# Antibody edits against the molybdenum cofactor carrier

The surface at issue belongs to the molybdenum cofactor carrier from Actinomycetes (the sequence may be one domain of it). The binder, an antibody Fv, covers a face built mostly from helices, with a short stretch of strand and some loop beside them. Structures and outcomes alike are computed here by a structure prediction model, not measured, and real binding may differ.

Target sequence: MRRIHRVVSGGQSGADRAGLDAAVAAGVEYGGWCPAGGWAEDYPCAPGLLADYPGLREAPGSDPSLRTYLNVRDSHATLIIGDQGVRHGNWCSPGTDLTIRTAGALGRPLLRDSGDPAEVERWLSGLGYQLTLNVAGPRESEQPGLYERARVVLGALLGHS

Starting binder, heavy chain (H:) and light chain (L:): VH: EVQLVESGGGLVQPGRSLRLSCAASGFTFSDYAMHWARQVPGKGLEWVSGINPDGDSTEYADSVKGRFAMSRDNAKNSLYLEMNSLRTEDTALYYCAKDLGGGGGTYAFVMDVWGQGTTVTVSS VL: DIQMTQSPSSLSASVGDRVTITCRASQSILDLLSWYQQKPGKAPKLLINSASTLQSGVPPWFSGSGSGTDFTLTISSLQPEDFATYYCQQLLKNPLTFGQGTKVEIK

Folding the sequences together gives this model.
């Protein structure tokens, strides 16, 4: 019985994308809500992400807040990989802030990644089995190298054959 | 028992400054975001400002932005609001409030425990 | 800013009455809305988080519903201790705006 049964994300470059790709590589189900039109910064034109990630569903609008809310709601736990510096007047980047606020409001477990897969495994061990894990984080353009870092963390969490 | 005790209110003239304090106890203060809210006599509630658990990020209502500064001292379990360039419309009962979220870096923007408030009166 | 409009601004009711208070947001706030109760001379008390989740210690005759822009607080059988002012607050983005309040008075 796997601890993580399913990985969901918004499909954006960076941590989101790494979540989907790590799940595929490990034979773990993927899904999640993406913006209407399948938009991501490296998929600017419809059908966007859906051409390469048909397991995603379009949120009923293009507002990032909607798909972010839905991915937190429709998961057991959220892992944020990567951490933007906090701007004056903002608690986190707008996307990360919304993810954290939504998890807090809905009472969903959330961990902000330290880069240590063992920390993530300890956290998940307290949550049970057959989990749907939401993977979130900055865009690749906001933190270059984040995709590869996230792939390492998620490969460790999902890997075994 | 979570307790929040505000102090520092008083009567001040327009254009002057005042500093409010909130002493927190009964919880691990540094794990929680904190808020200030106010209530004008005879009117409703207004969120004033919020600060993250580490104290390095703040947000403000448009009506006070640029005039008020929120801060916290996690070693002293204390929250502060520096109110500058006060106006008569800042007259209110000011509440300190704890955010519902905590642990794992979460916050909810939901104020689950409120202090008793401290009164600020701005008049000539 | 997201405006929150409550209806009615006040109402009179008797013990045992069913009371319904509505809150409308100027844009969708998903289900990110809280309800507070405030008795005279007291600080506000959180009743409901995320539109429908009752907080610990809140009586079972309170309930919340709605999503998007339209939300309702229901008191299914009003008790003497429930005469108070009720506020909604949106939780989607700063500034965290409150509704104007609804005062529930003894008829």
């Amino acid at each position: 019985m796997r601890r993580i049964h399913r990985v969901v994300s918004g499909g954006q470059s960076g941590a989101d994308r790494a979540g989907l790709d790590a799940a595929v590589a490990a034979g773990v189900e993927y899904g999640g809500w993406c913006p209407a039109g399948g938009w991501a910064e490296d998929y600017p034109c419809a059908p966007g992400l859906l051409a390469d990630y048909p397991g995603l569903r379009e949120a009923p609008g293009s507002d990032p807040s909607l798909r972010t809310y839905l991915n937190v709601r429709d998961s057991h736990a959220t892992l944020i990989i990567g951490d933007q510096g906090v701007r004056h007047g903002n608690w986190c980047s707008p996307g990360t802030d919304l993810t954290i606020r939504t998890a807090g409001a809905l009472g969903r477990p959330l961990l902000r990644d330290s880069g240590d897969p063992a920390e993530v495994e300890r956290w998940l061990s307290g949550l049970g089995y057959q989990l749907t894990l939401n993977v979130a984080g900055p865009r690749e353009s906001e933190q270059p190298g984040l995709y590869e870092r996230a792939r390492v963390v998620l490969g460790a969490l999902l890997g075994h054959s | 028992e979570v307790q929040l005790v505000e102090s520092g209110g008083g009567l001040v003239q327009p254009g002057r400054s005042l500093r409010l304090s909130c002493a927190a106890s009964g919880f691990t203060f540094s794990d929680y975001a904190m808020h200030w809210a106010r209530q004008v006599p005879g009117k409703g509630l207004e969120w004033v400002s919020g600060i993250n658990p580490d104290g390095d990020s703040t947000e403000y209502a448009d009506s006070v932005k640029g005039r008020f500064a929120m801060s916290r001292d996690n070693a002293k379990n204390s929250l502060y609001l520096e109110m500058n360039s006060l106006r008569t419309e800042d007259t209110a009962l000011y509440y300190c409030a704890k955010d519902l979220g905590g642990g794992g870096g979460t916050y909810a923007f939901v104020m689950d425990v409120w202090g008793q408030g401290t009164t600020v009166t701005v008049s000539s | 800013d997201i405006q929150m409009t409550q209806s009615p601004s006040s109402l009179s009711a008797s013990v045992g009455d069913r009371v319904t208070i509505t809150c409308r947001a100027s844009q969708s706030i998903l289900d990110l809305l809280s309800w507070y109760q405030q008795k005279p001379g007291k600080a506000p008390k959180l009743l409901i988080n995320s539109a429908s989740t009752l907080q610990s210690g809140v009586p079972p005759w309170f309930s919340g519903s709605g999503s998007g822009t339209d939300f309702t607080l229901t008191i299914s059988s009003l008790q003497p201790e429930d005469f108070a002012t009720y506020y909604c607050q949106q939780l989607l983005k700063n500034p965290l705006t409150f509704g104007q309040g609804t005062k529930v008075e003894i008829k």

Numbering runs sequentially along each chain as shown, so it does not follow the usual antibody schemes. Residues with an H: or L: prefix are the binder's.

The covered face has three regions worth holding in mind. The target's W91 is a broad aromatic residue in a loop, and the heavy chain gathers around it: H:A33, H:N52, H:S57, H:E59, H:Y107 and H:F109 all rest against it. Next comes a helix carrying D97, I100, R101 and A105, so acidic, greasy and basic groups lie close together. H:Y107 reaches D97, I100 and R101, while the backbones of L:L91 and L:L92 hydrogen-bond to R101. The third region is the target's L66 and Y69, on another helix, met by L:L30 and L:D31.

Each round below tries one or more edits on the reference, the best design so far. Before reading an answer, weigh what the old side chain does and what the new one could do.

## H:I51→D

H:I51 sits in CDR-H2, close to the target's W91. What happens when this greasy side chain becomes a short, acidic one?

The edit is predicted to be tolerated, with no clear change in either direction, and the reference stays as it was. Isoleucine only grazes W91, and so does aspartate. H:A33 loses its contact with W91, yet the prediction hardly moves. A side chain that contributes little contact probably has little to lose, even when its chemistry changes this much.

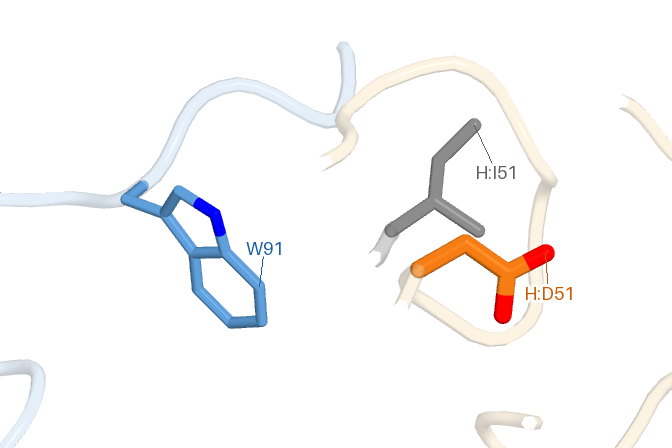
Close-up of H:I51→D, with the old side chain gray, the new one orange and the target's W91 blue. These views use one predicted model apiece and draw its polar contacts as dashes; the discussion ignores those that don't recur across predictions.

## H:G105→I with H:T106→I

These neighbors sit in CDR-H3. H:G105 lies lightly against the target's I100 and R112, and H:T106 rests on L110. Does a pair of isoleucines suit this greasy neighborhood better?

The pair makes a poorer predicted binder, and the reference is kept. Neither isoleucine is placed with confidence, so the contacts cannot say what goes wrong. One plausible reason is size: glycine has no side chain, and isoleucine adds bulk where there was none. Because the edits arrive together, the loss cannot be assigned to either.

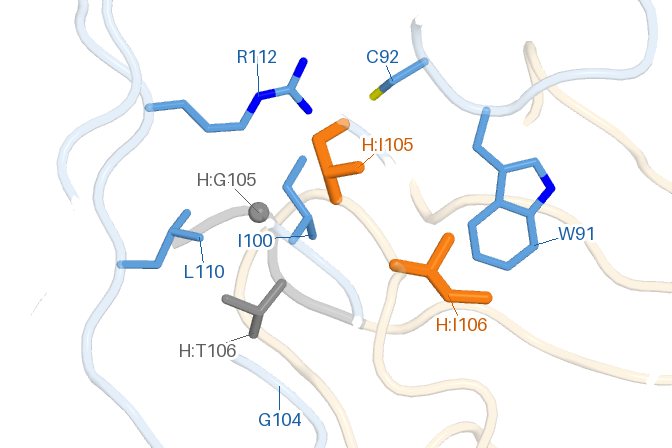
Close-up of H:G105→I and H:T106→I, laid onto the earlier design's pose, with the target's W91, C92, I100, G104, L110 and R112.

## H:T58→S with H:Y107→L

H:T58, in CDR-H2, skims the target's G89, N90 and W91. H:Y107, in CDR-H3, does more: it lies against W91, I100 and R101 and hydrogen-bonds to D97. Can serine and leucine take over these roles?

The predicted effect of the two edits together is negative, so neither is carried forward. The model gives no reliable placement for either new side chain. Leucine could keep some greasy contact, but it has neither tyrosine's ring nor its hydroxyl and cannot hydrogen-bond to D97 through its side chain. That may explain the loss, though the round does not separate the two edits.

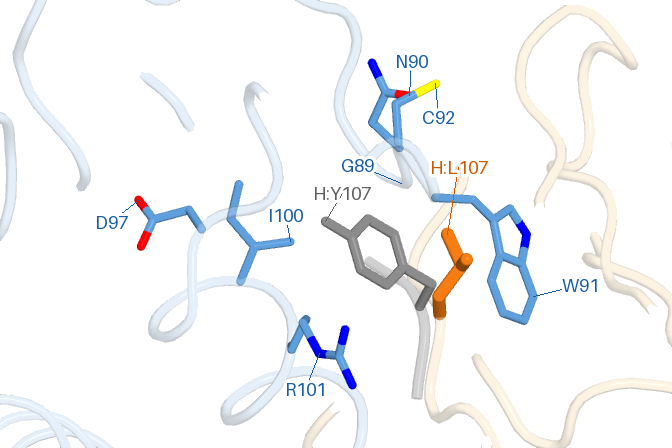
Close-up of H:Y107→L, with the target's G89, N90, W91, C92, D97, I100 and R101.

## L:D31→S

L:D31 sits in CDR-L1, where it both touches the target's Y69 and hydrogen-bonds to it. Serine is smaller and uncharged. Is that hydrogen bond worth keeping?

This edit is predicted to be strongly advantageous, and L:S31 enters the reference. The surprise is that serine does less at this spot, only brushing Y69. Elsewhere, L:L32 now rests against Y69 and L:N94 hydrogen-bonds to the target's R101, while H:S57 gives up its hydrogen bond to the backbone of N90. A likely reason is charge: aspartate's negative charge may be costly beside this largely uncharged patch, and serine removes it.

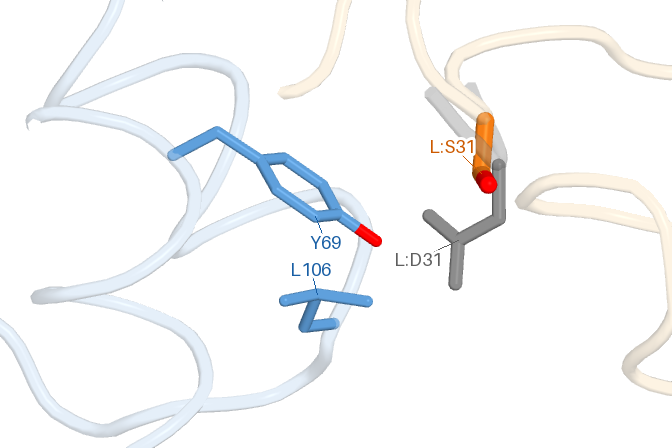
Close-up of L:D31→S, with the target's Y69 and L106.

## H:T58→S with L:L92→V

H:T58→S returns, now with a different partner and on the new reference. L:L92, in CDR-L3, lies lightly against the target's L98 and R101, and valine would shorten it while keeping it greasy. What does this pair do?

Together the edits give a better predicted binder, and both H:S58 and L:V92 join the reference. The contacts offer little explanation. H:S58 loses the slight touch that threonine had on W91, and L:V92 grazes the same two residues as leucine did. Both changes trim a side chain, which may ease the fit, but the gain belongs to the pair and cannot be divided.

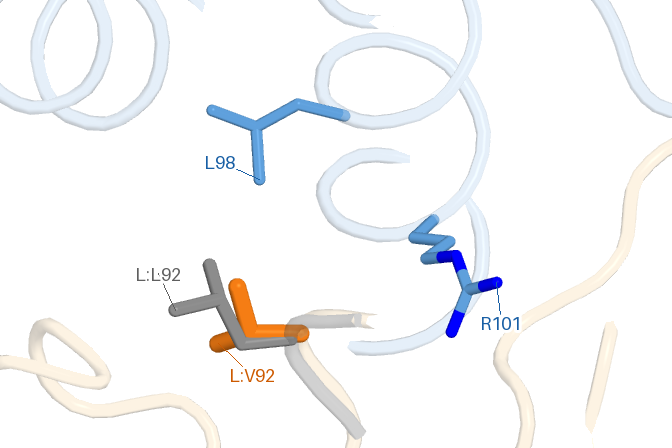
Close-up of L:L92→V, with the target's L98 and R101.

## L:N94→F

L:N94, in CDR-L3, hydrogen-bonds to the target's R101. Phenylalanine cannot do that with its side chain, but it could find aromatic company in W91. Is the exchange a good one?

It is predicted to be severely damaging, and asparagine stays in the reference. The phenylalanine does settle against W91, and the backbone of L:V92 gains a hydrogen bond to R101. Neither makes up for the change in the prediction. The likely reason is the loss of a polar side chain facing a charged arginine.

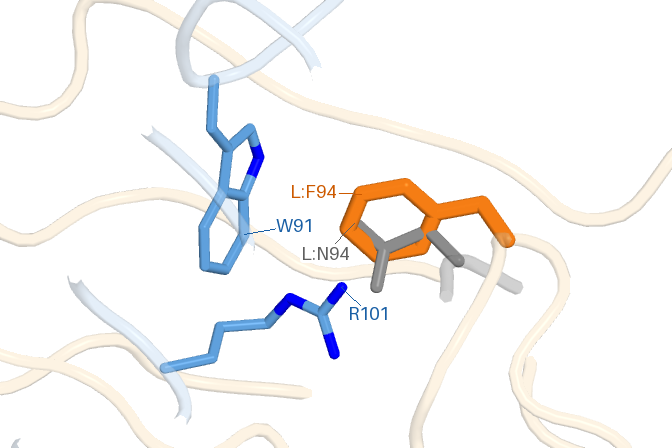
Close-up of L:N94→F, with the target's W91 and R101.

## L:N94→T

Threonine at the same position is polar and can hydrogen-bond, unlike phenylalanine. Is polarity enough to satisfy the target's R101?

L:N94→T makes a far poorer predicted binder than the reference, which is unchanged. Threonine has no dependable position in the model, so there is no new contact to examine; only the loss of asparagine's hydrogen bond to R101 is visible. Threonine is shorter and lacks asparagine's amide, so a polar group alone may not be sufficient here.

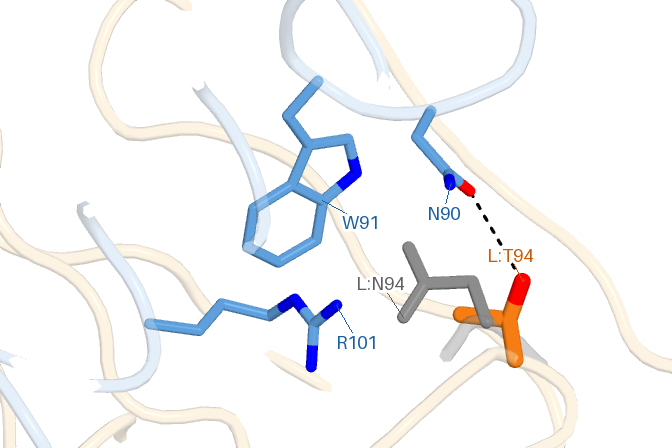
Close-up of L:N94→T, with the target's N90, W91 and R101.

## L:L91→F

L:L91, also in CDR-L3, hydrogen-bonds to the target's R101 through its backbone, which leaves the side chain open to change. What would a larger, aromatic one add?

The predicted effect is positive, and L:F91 becomes part of the reference. The backbone hydrogen bond to R101 survives, and the new ring rests against the target's A105. A longer nonpolar side chain than leucine's probably covers more of the surface here without disturbing the bond beside it.

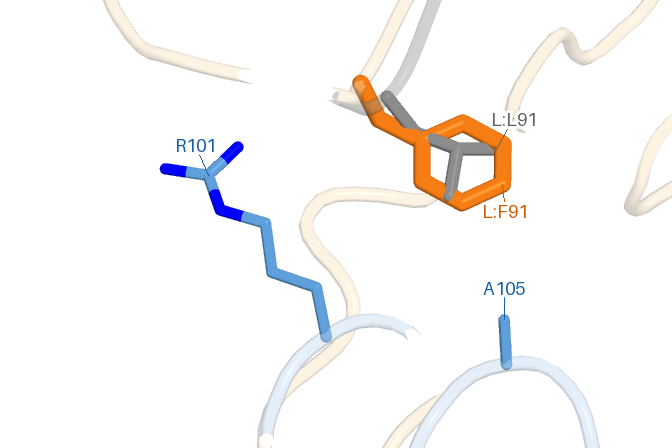
Close-up of L:L91→F, with the target's R101 and A105.

## H:T106→Y with H:Y107→R

In the current reference, H:T106 rests on the target's L110, and H:Y107 touches W91, D97, I100 and R101 while hydrogen-bonding to D97. Arginine could offer D97 an opposite charge, and tyrosine would enlarge position 106. Does this rearrangement of CDR-H3 pay?

The pair is predicted to be damaging, and the reference stands. H:R107 does form a salt bridge with D97, but H:Y106 leaves L110 and merely skims I100. H:N52, H:E59 and H:F109 also lose their contacts with W91. One charge pair probably does not replace the broad contact tyrosine made, although the blame cannot be split between the edits.

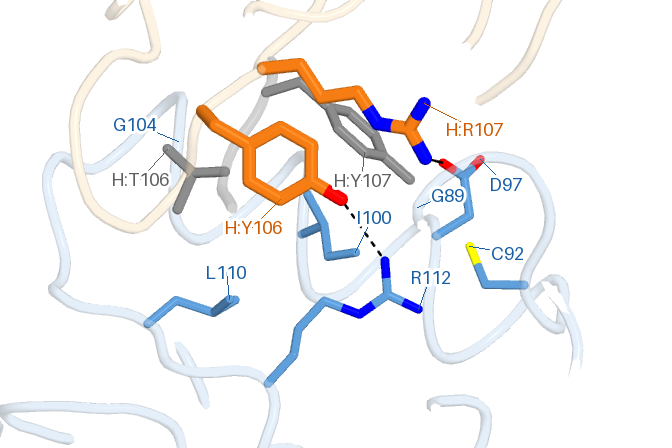
Close-up of H:T106→Y and H:Y107→R, with the target's G89, C92, D97, I100, G104, L110 and R112.

## H:G105→K with H:Y107→W

Tryptophan keeps an aromatic ring system at H:Y107, and lysine puts a long, charged chain where H:G105 had none. If an aromatic residue is what position 107 needs, might tryptophan serve?

The two edits together yield a far poorer predicted binder, so the reference does not change. H:W107 ends up against the target's G89, without tyrosine's contacts to W91, D97, I100 and R101, and H:K105 lies against H88. Again H:N52, H:E59 and H:F109 come away from W91. Tryptophan is bulkier than tyrosine and lacks its hydroxyl, which may be part of the trouble, but lysine arrives at the same time.

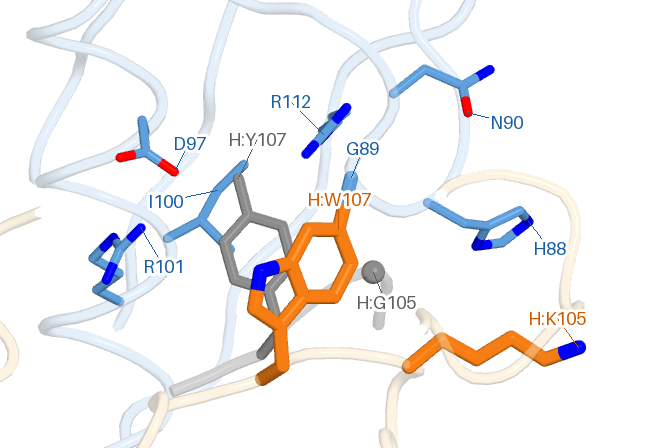
Close-up of H:G105→K and H:Y107→W, with the target's H88, G89, N90, D97, I100, R101 and R112.

## L:N94→L

Leucine is close to asparagine in size but greasy. Does position 94 need the size, or the polarity?

This edit is predicted to be heavily damaging, and L:N94 remains. Leucine only skims the target's W91 and gives up the hydrogen bond to R101, while the backbone of L:V92 again gains one to the same residue. With size roughly matched, the loss of polarity is the likelier reason.

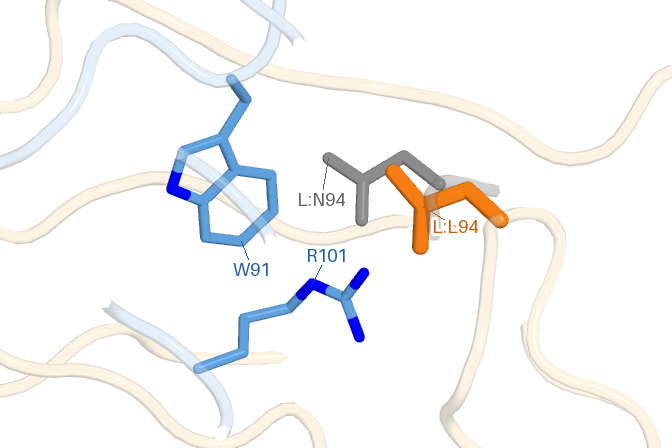
Close-up of L:N94→L, with the target's W91 and R101.

## H:Y107→V with L:N94→E

Glutamate carries a charge opposite to that of the target's R101, which looks inviting at L:N94. Valine at H:Y107 is small and greasy. How does the pair fare?

The predicted effect is strongly negative, and both edits are dropped. Neither new side chain can be placed reliably, so the contacts show only what disappears: tyrosine's touch on W91, D97, I100 and R101, its hydrogen bond to D97, and asparagine's to R101. Valine is too small to replace tyrosine's ring and hydroxyl, a probable contributor. Glutamate's own effect stays hidden.

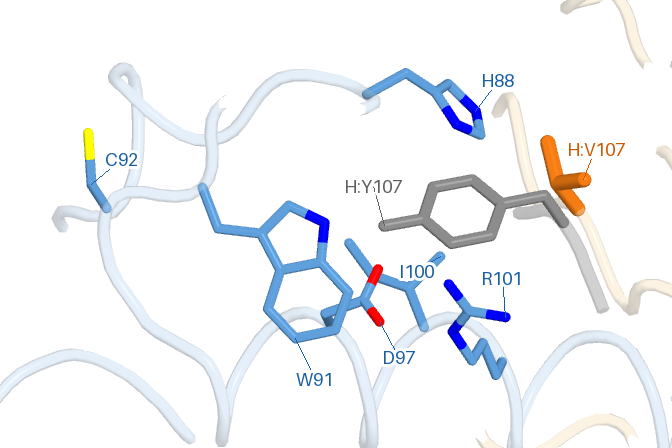
Close-up of H:Y107→V, with the target's H88, W91, C92, D97, I100 and R101.

## L:F91→M

Methionine is long and nonpolar like phenylalanine, but flexible and not aromatic. Does L:91 depend on the ring?

Methionine is predicted to be tolerated, roughly level with the reference, which keeps phenylalanine. The backbone hydrogen bond to the target's R101 persists, while the contact with A105 goes. Nonpolar length may therefore matter more here than aromaticity.

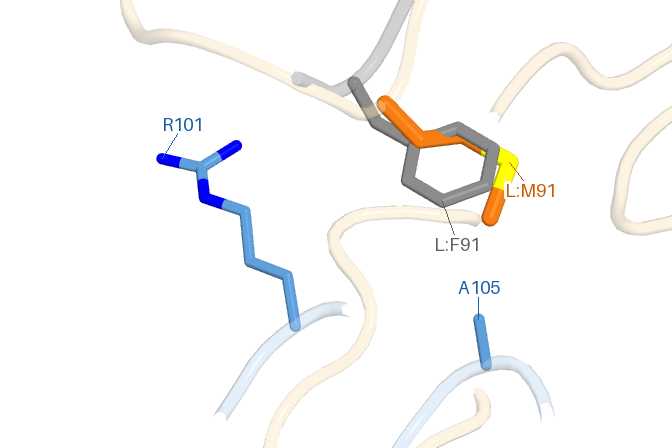
Close-up of L:F91→M, with the target's R101 and A105.

## L:K93→F with L:L96→I

Both residues lie in CDR-L3 and only graze the target's R101. Does changing one to an aromatic and reshaping the other matter?

The pair is predicted to be neutral, and the reference is retained. Both new side chains still graze R101, and H:T106 gains a contact with the target's G104. Slight contacts exchanged for slight contacts probably explain the lack of movement, though opposing effects within the pair cannot be excluded.

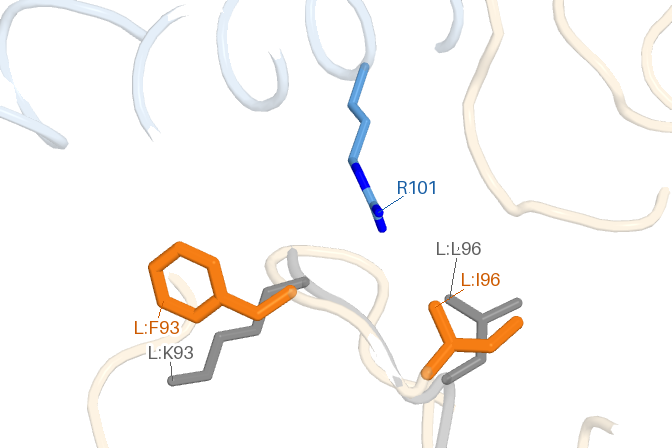
Close-up of L:K93→F and L:L96→I, with the target's R101.

The best design overall is the reference as it now stands, carrying L:D31→S, H:T58→S, L:L92→V and L:L91→F. It is a far better predicted binder than the start.

Final binder, heavy and light chains: VH: EVQLVESGGGLVQPGRSLRLSCAASGFTFSDYAMHWARQVPGKGLEWVSGINPDGDSSEYADSVKGRFAMSRDNAKNSLYLEMNSLRTEDTALYYCAKDLGGGGGTYAFVMDVWGQGTTVTVSS VL: DIQMTQSPSSLSASVGDRVTITCRASQSILSLLSWYQQKPGKAPKLLINSASTLQSGVPPWFSGSGSGTDFTLTISSLQPEDFATYYCQQFVKNPLTFGQGTKVEIK

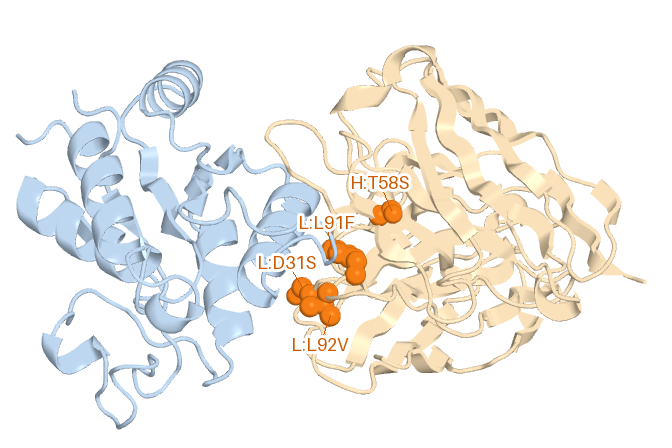
The whole final complex, target pale blue and binder pale orange, with the side chains that differ from the start as orange spheres.

## What this target wants from a binder

The predictions favor asparagine at L:94, facing the target's R101. Phenylalanine, threonine and leucine each fail there on their own, so neither greasy bulk nor a shorter polar group is a good substitute. Glutamate remains unresolved, since it was tried only alongside another edit.

They also favor tyrosine at H:107, where it meets W91, D97, I100 and R101 together. Leucine, arginine, tryptophan and valine all appear in losing designs, but always with a partner edit, so this lesson is strong in pattern and not proven in isolation. The same caution covers H:G105 and H:T106, where added bulk or charge never helped.

Near the target's Y69, a small neutral residue at L:31 is preferred to an acidic one, even at the price of a hydrogen bond. At L:91, a long nonpolar side chain is favored over leucine, and the backbone bond to R101 holds throughout. Serine at H:58 and valine at L:92 are supported only as a pair. H:51, and the L:93 and L:96 pair, appear forgiving. The broader habit to avoid is judging an edit by one new contact: a salt bridge to D97 or a ring against W91 can appear in a design that is predicted to bind worse.